User: Which surface of the DnaA N-terminal domain-containing protein from Anoxybacillus does this 63-residue minibinder cover?

Target: MWSEVKHMLSRTLSSLAFQTWIEGTTATVEDDKVIVHCTNPLQKNWLKALYASYIEQAVEKVCGKRMIIQFEAPHELSDEQFMLIWNYMIALEKQTWNLEARVTKVERRMEEIEKEVAQLRERTEFLERLLAADEQPITKTYIH

Starting binder: SGDDGDDDDIRLLILFKASLKPARRIVKAKLRERGEDPDDQEPTEEAIVETFEIAYSIARRLL

In silico complex, binder last:
């Protein structure tokens, strides 16, 4: 039963999502329940939050009837603890993404400034050569 | 081993956190291939979810 469900899910979900979250699970059936055994609390809460409806639909197709889906893991986090960690991780990832964008903009501006400095150095050297030539004596030789 | 369950959970979380940077780079590269500029827009929830899925996949392989 569970191997058939996983096969259906492998065709429905992206390869990444399936390999990441579902491939390594096992399940047991009790009466009208399917108990999905997860290897850790992160996997459990991810499946419960994002993939429960996909699993429910696949189980219904394989079993021919609606089943109650439960997720279990060793050393569980409470739903409240998971939501706190999840919200924190999302906020941190958004902040990191935004910080990386700011760094990129600073790097682009530094490159522009380096170009401007190089151009100013060239102009300064040119002006210095003009000033040195202008210091020549008034009796400078002409070429006709 | 069964007595190491809590240690494996902690190790997985550490590896997951360490994998976020390479995962983010992968997702940003995919966005650039589609013509988007991840450095000039806020990340969508879908992009963050994919980053977490890649990071977890990396962490599981290293565990």
């Amino acid at each position: 039963m569970w191997s058939e469900v996983k096969h259906m899910l492998s065709r429905t979900l992206s390869s990444l999502a399936f390999q990441t979250w579902i491939e390594g699970t096992t399940a047991t059936v009790e009466d009208d329940k399917v108990i999905v055994h997860c290897t850790n609390p992160l996997q459990k809460n991810w499946l419960k939050a994002l993939y429960a409806s996909y699993i429910e639909q696949a189980v219904e197709k394989v079993c021919g009837k609606r089943m109650i889906i439960q997720f279990e893991a060793p050393h569980e986090l409470s739903d409240e603890q998971f939501m706190l960690i999840w919200n924190y991780m999302i906020a941190l990832e958004k902040q990191t993404w935004n910080l990386e964008a700011r760094v990129t903009k600073v790097e682009r501006r530094m490159e522009e400034i380096e170009k401007e400095v190089a151009q100013l150095r060239e102009r300064t050297e040119f002006l210095e050569r003009l000033l040195a030539a202008d210091e020549q004596p008034i009796t400078k030789t002409y070429i006709h | 081993s069964g007595d190491d369950g809590d240690d494996d959970d902690i190790r997985l979380l550490i590896l997951f956190k360490a994998s976020l940077k390479p995962a983010r780079r992968i997702v940003k590269a995919k966005l650039r291939e589609r013509g988007e500029d991840p450095d000039d827009q806020e990340p969508t929830e879908e992009a963050i979810v994919e980053t977490f899925e890649i990071a977890y996949s990396i962490a599981r392989r290293l565990l």

Expert: It covers a mostly helical surface. One part is largely nonpolar and includes the target's L16, W21, L42, W46 and W86. The other runs along a target helix where W97 sits among charged residues such as E93 and E100. The binder meets these with two helices and their connecting loop. All structures and binding outcomes here are computed predictions, with no experimental measurement behind them.

User: With the starting binder as the baseline, what does L13R+L20F+D37V do?

Expert: The predicted effect is strongly negative. In binder helix 1, L13 has no steady partner and L20 grazes the target's E93, while loop residue D37 grazes the target's R108. The mutant cannot be placed reliably, and these sparse contacts do not explain why.

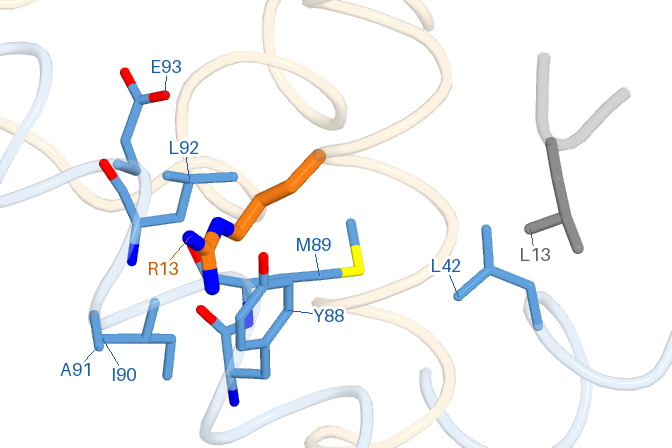
L13R overlaid on the baseline pose, with the old side chain gray, the new one orange and target residues including L42, M89 and E93 blue. These views use one predicted model apiece and draw its polar contacts as dashes; a bond that most other predictions lack is treated as absent in the text.

User: What about R24Y?

Expert: It is expected to reduce affinity sharply. From helix 1, R24 forms salt bridges with the target's E93 and E100 and rests against its T96 and W97. With tyrosine, no dependable binding mode emerges, probably because a neutral ring cannot replace arginine's pairing with the carboxylates.

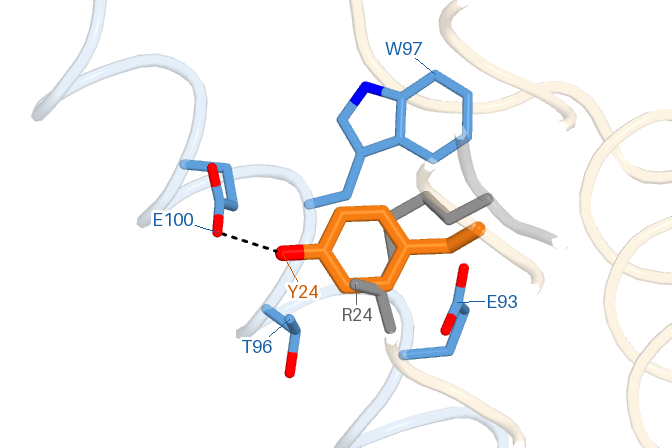
R24Y beside the target's E93, T96, W97 and E100.

User: How does E53L fare?

Expert: It is predicted to be neutral, so the baseline stays. E53, in helix 2, touches the target's L16, A17, W21 and W46 and hydrogen bonds to its Y51. Leucine keeps only the tryptophan contacts. Other contacts come and go, and gains such as binder I48 meeting target I90 may offset the losses.

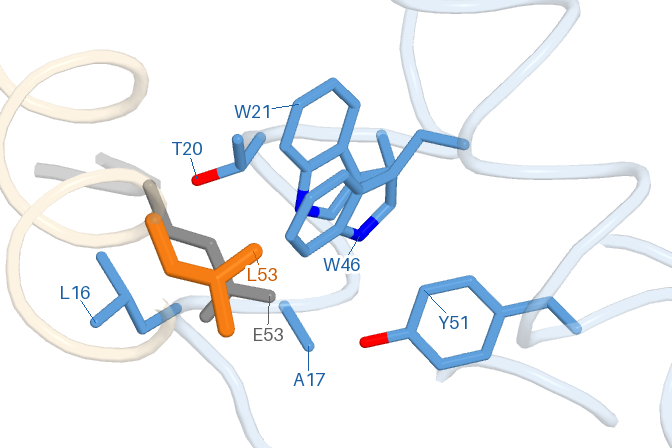
E53L among the target's L16, W21, W46 and Y51.

User: And R25K+E46D?

Expert: This mutant comes out level in the prediction and is not kept. Binder positions 25, in helix 1, and 46, in helix 2, retain their charges, and neither engages the target steadily before or after.

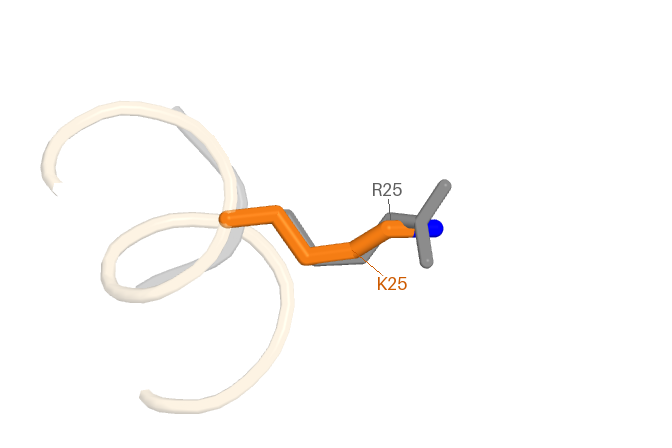
R25K, with no target residue near enough to draw.

User: What happens with K28F+T51M+I54L?

Expert: It comes out behind in the prediction, with its placement uncertain. K28, in helix 1, lies against the target's W97 and pairs with its E100. In helix 2, T51 skims the target's E93 and W97, and I54 touches its L16. Phenylalanine cannot form the salt bridge, a plausible cost, though any of these mutations could contribute.

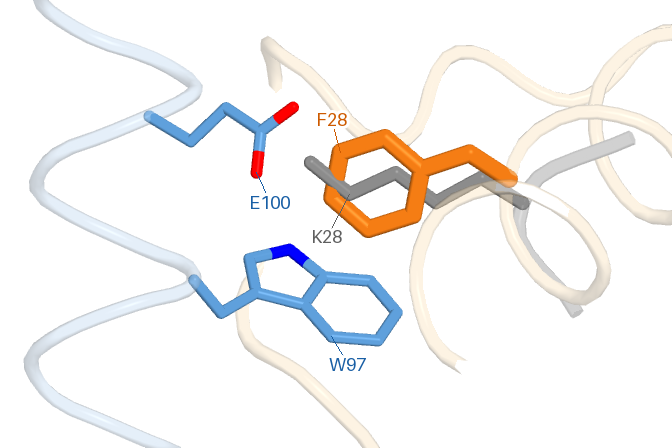
K28F near the target's W97 and E100.

User: What does E53Q do?

Expert: No real change in affinity is expected. Glutamine preserves the hydrogen bond to the target's Y51 and contact with its L16, W21 and W46, though not A17. Together with E53L, this suggests that binder position 53 does not need a negative charge.

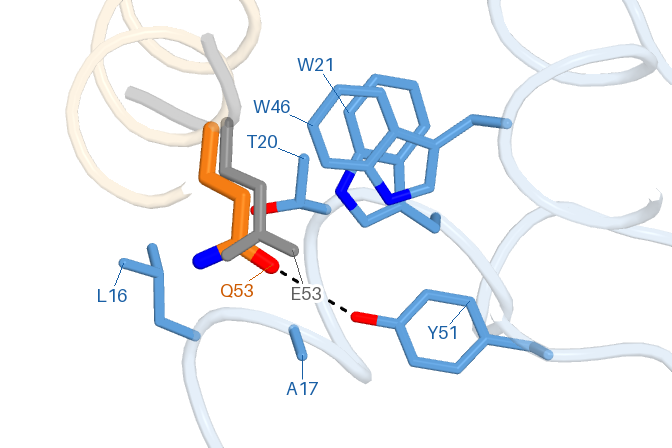
E53Q with the target's L16, W21, W46 and Y51.

User: How about L31Y+D39L+Y56N?

Expert: The predicted effect is negative, and the binder shifts. Position 31, in helix 1, loses the target's W97. In helix 2, Y56 lies against the target's T20, W21 and L42 and hydrogen bonds to its N40, whereas asparagine only brushes T20. Binder F52 also loses target W46. These losses seem to outweigh a new backbone hydrogen bond between loop residue L39 and the target's K105.

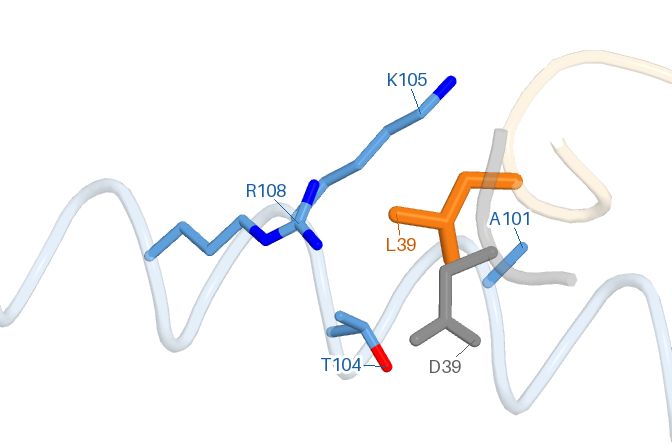
D39L beside the target's A101, T104, K105 and R108.

User: And D39M+Y56Q+S57E?

Expert: This combination is predicted to be deleterious. Methionine extends the loop's contacts from the target's A101 and T104 to its K105 and R108, and E57 in helix 2 reaches the target's L16. Glutamine at 56, however, retains only target T20. Losing the tyrosine ring is a suspect shared with the previous mutant, although neither isolates it.

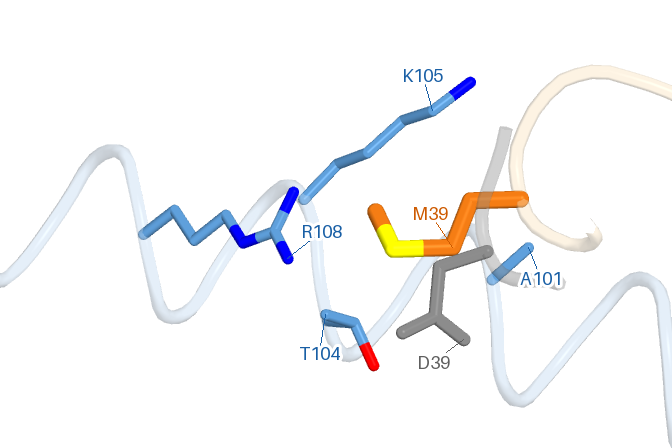
D39M beside the target's A101, T104, K105 and R108.

User: What is the effect of F52R?

Expert: It is expected to reduce affinity. F52 projects from helix 2 among the target's W46, W86, M89, I90 and E93, and the arginine mutant has no convincing docked arrangement. Burying a charge in this mostly hydrophobic pocket is probably costly, even with a glutamate nearby.

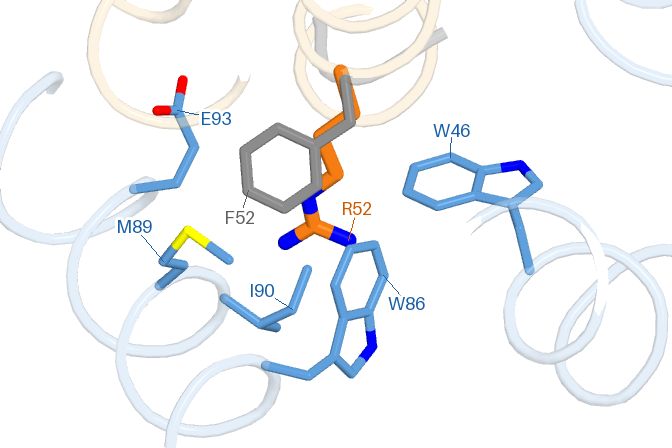
F52R among the target's W46, W86, M89, I90 and E93.

User: What about S57N?

Expert: The predicted effect is neutral. Serine in helix 2 just reaches the target's T20, and asparagine only skims its L16 and T20, consistent with an edge position that accepts either small polar residue.

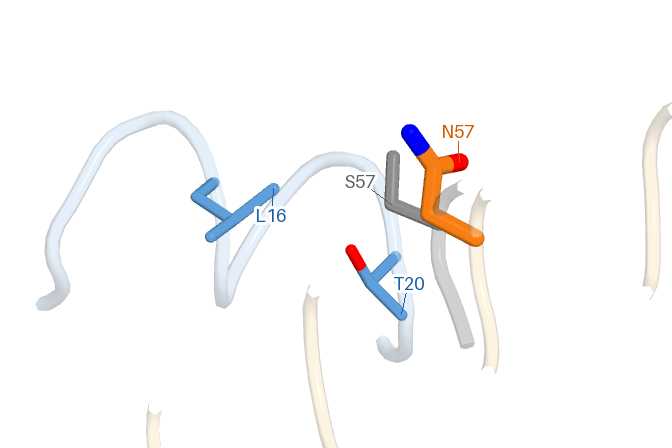
S57N near the target's L16 and T20.

User: How does G5P+L13N+R24Q compare?

Expert: It falls far behind in the prediction and cannot be docked with confidence. All the mutations lie in helix 1, where G5 grazes the target's H75 and L13 has no steady partner. Glutamine cannot reproduce R24's salt bridges to the target's E93 and E100, which fits the R24Y result, but proline and asparagine might also weaken the helix.

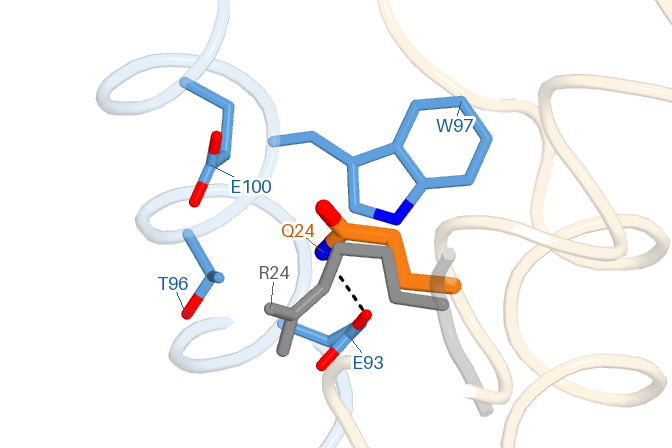
R24Q beside the target's E93, T96, W97 and E100.

User: And D6A+V49L?

Expert: This pair is predicted to be beneficial and becomes the baseline. In helix 1, alanine makes lighter contact with the target's H75 than aspartate does. In helix 2, leucine keeps valine's contacts with the target's W46 and L50, while binder R60 gains hydrogen bonds to the backbone of target Q19 and T20. Both new residues favor helices, and leucine may fit the nonpolar surface better, but their contributions cannot be separated.

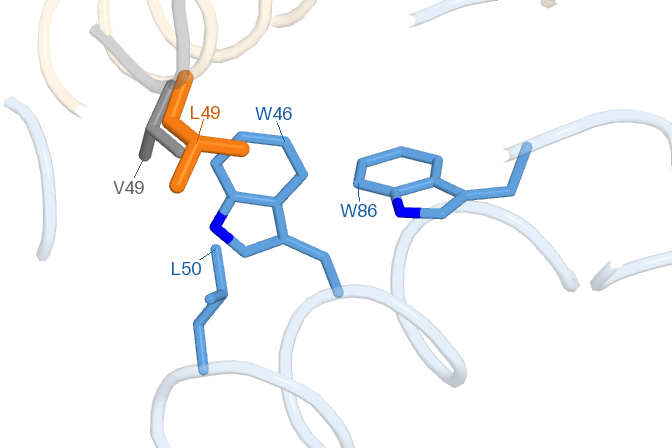
V49L with the target's W46, L50 and W86.

User: What does A47E do on that baseline?

Expert: It comes out even in the prediction and is not carried forward. Either side chain rests against the target's W97 from helix 2, so the added length and charge bring no evident advantage.

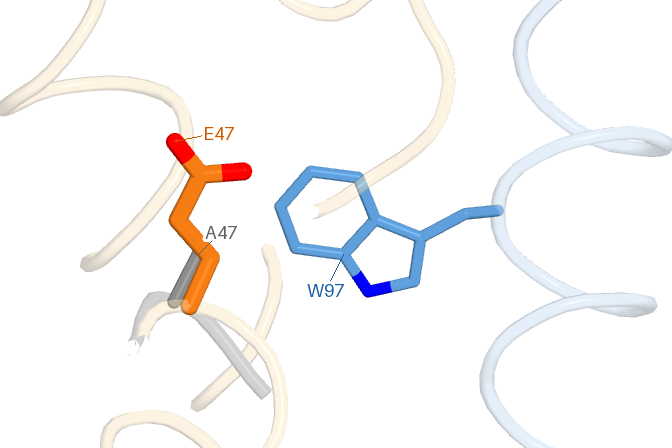
A47E next to the target's W97.

User: How about L13A?

Expert: It is expected to enhance affinity and joins the baseline. In the preceding baseline, this helix 1 leucine brushes the target's L42. Alanine has no steady partner, and the binder's L49 and I54 lose target L50 and L16, respectively. The contacts therefore do not explain the gain.

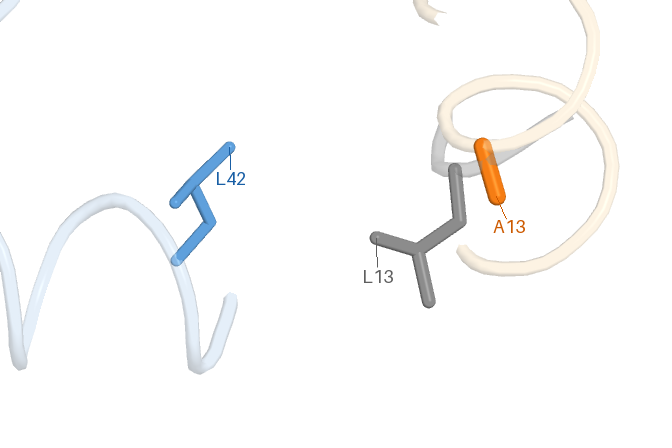
L13A near the target's L42.

User: What happens with I48E+L49Y+E53P?

Expert: The predicted effect is strongly negative, leaving no reliable placement. In helix 2, I48 meets the target's I90, E93 and K94, L49 meets its W46 and W86, and E53 hydrogen bonds to its W21. A negative charge near target E93, a bulkier ring against the tryptophans and a proline within the helix could each do harm.

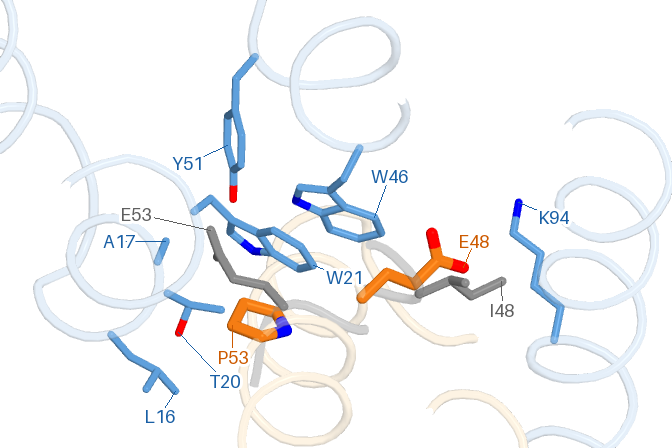
E53P and I48E with target residues including W21, W46 and K94.

User: And R24K+F52P+E53V?

Expert: It is predicted to be highly deleterious, and its position on the target is unresolved. Proline removes F52's ring from the hydrophobic pocket and may distort helix 2, while valine cannot make E53's side-chain hydrogen bond. Lysine keeps the charge at 24 but may not span the target's E93 and E100 as arginine does. No single cause is isolated.

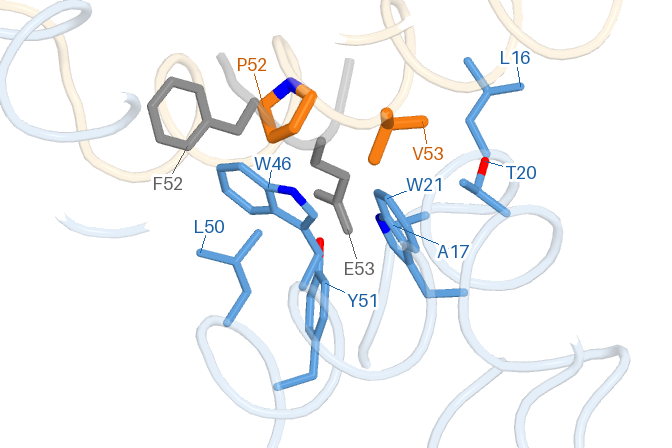
E53V and F52P with target residues including W21, W46, L50 and Y51.

User: How does P38K+F52I+Y56E fare?

Expert: It comes out far behind in the prediction, without a trustworthy bound structure. In the baseline, loop residue P38 touches the target's W97, F52 occupies the pocket, and Y56 covers the target's T20, W21 and L42. Removing both aromatic rings plausibly costs much of that packing, though the loop change may matter too.

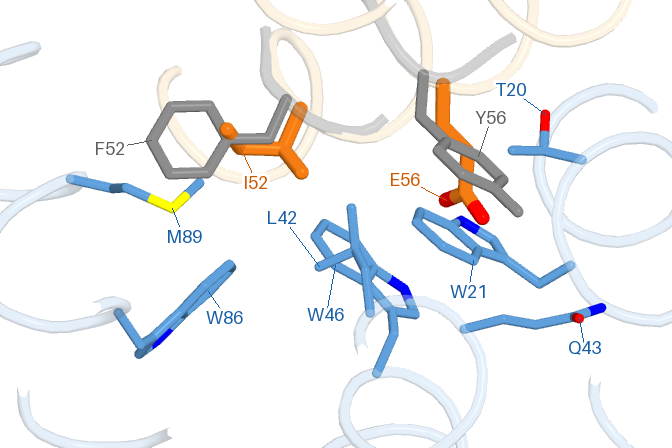
F52I and Y56E overlaid on the baseline pose, near the target's W21, L42, W46 and W86.

User: What about I10V+E46D+T51I?

Expert: The predicted effect is positive, making this the baseline. Binder positions 10, in helix 1, and 46 have no steady target contact before or after. Isoleucine at 51 settles against the target's E93 and W97, which threonine only skims, and the binder's D39 and Q41 gain backbone hydrogen bonds to target K105 and W97, respectively. Extra nonpolar surface beside the tryptophan is a reasonable explanation, but T51I is not tested alone.

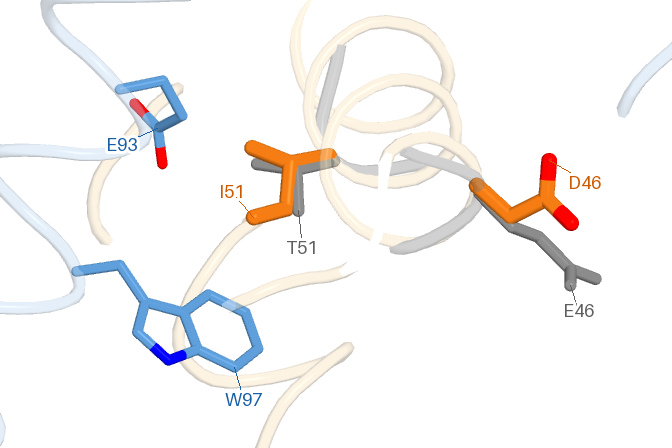
T51I and E46D, shown with the target's E93 and W97.

User: And L20E+L31M?

Expert: It is expected to reduce affinity greatly, and no clear binding mode remains. In helix 1, L20 grazes the target's E93 and L31 rests on its W97. Glutamate may repel E93, and flexible methionine may fit the ring less well, but either could be responsible.

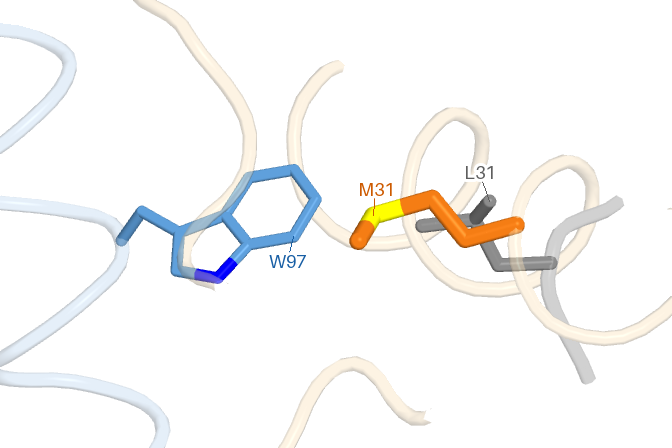
L31M overlaid on the baseline pose beside the target's W97.

User: Which design is best overall?

Expert: The one carrying D6A+I10V+L13A+E46D+V49L+T51I. It comes out far ahead of the starting binder in the prediction, with a confidently modelled interface.

Its sequence: SGDDGADDDVRLAILFKASLKPARRIVKAKLRERGEDPDDQEPTEDAILEIFEIAYSIARRLL

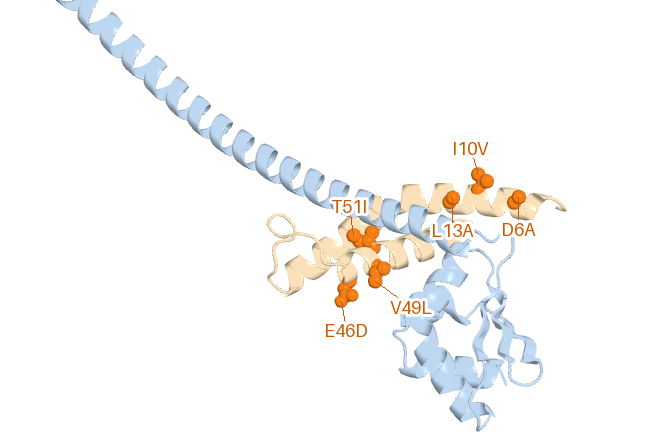
The whole final complex, with the target pale blue, the binder pale orange and side chains that differ from the start as orange spheres.

User: What does this target want from a binder?

Expert: The predictions favor aromatic and aliphatic side chains along helix 2. Phenylalanine at 52 suits the pocket around the target's W46, W86 and M89, flanked by binder I48 and L49. Tyrosine at 56 offers both packing and a hydrogen bond to target N40, though its support comes from combined mutations.

Along the target's charged helix, they favor arginine at 24, and probably lysine at 28, facing the glutamates. The target's W97 is surrounded by the binder's nonpolar V27, L31, P38, P43 and I51, while the binder's D39 and D40 pair with target R108 and K105. Alanine is preferred to leucine at binder position 13, and positions 47, 53 and 57 tolerate some variation.

The predictions argue against replacing the binder's R24 or putting a positive charge at 52 and, less directly, against shrinking Y56, placing acids near the target's E93 or introducing proline into helix 2.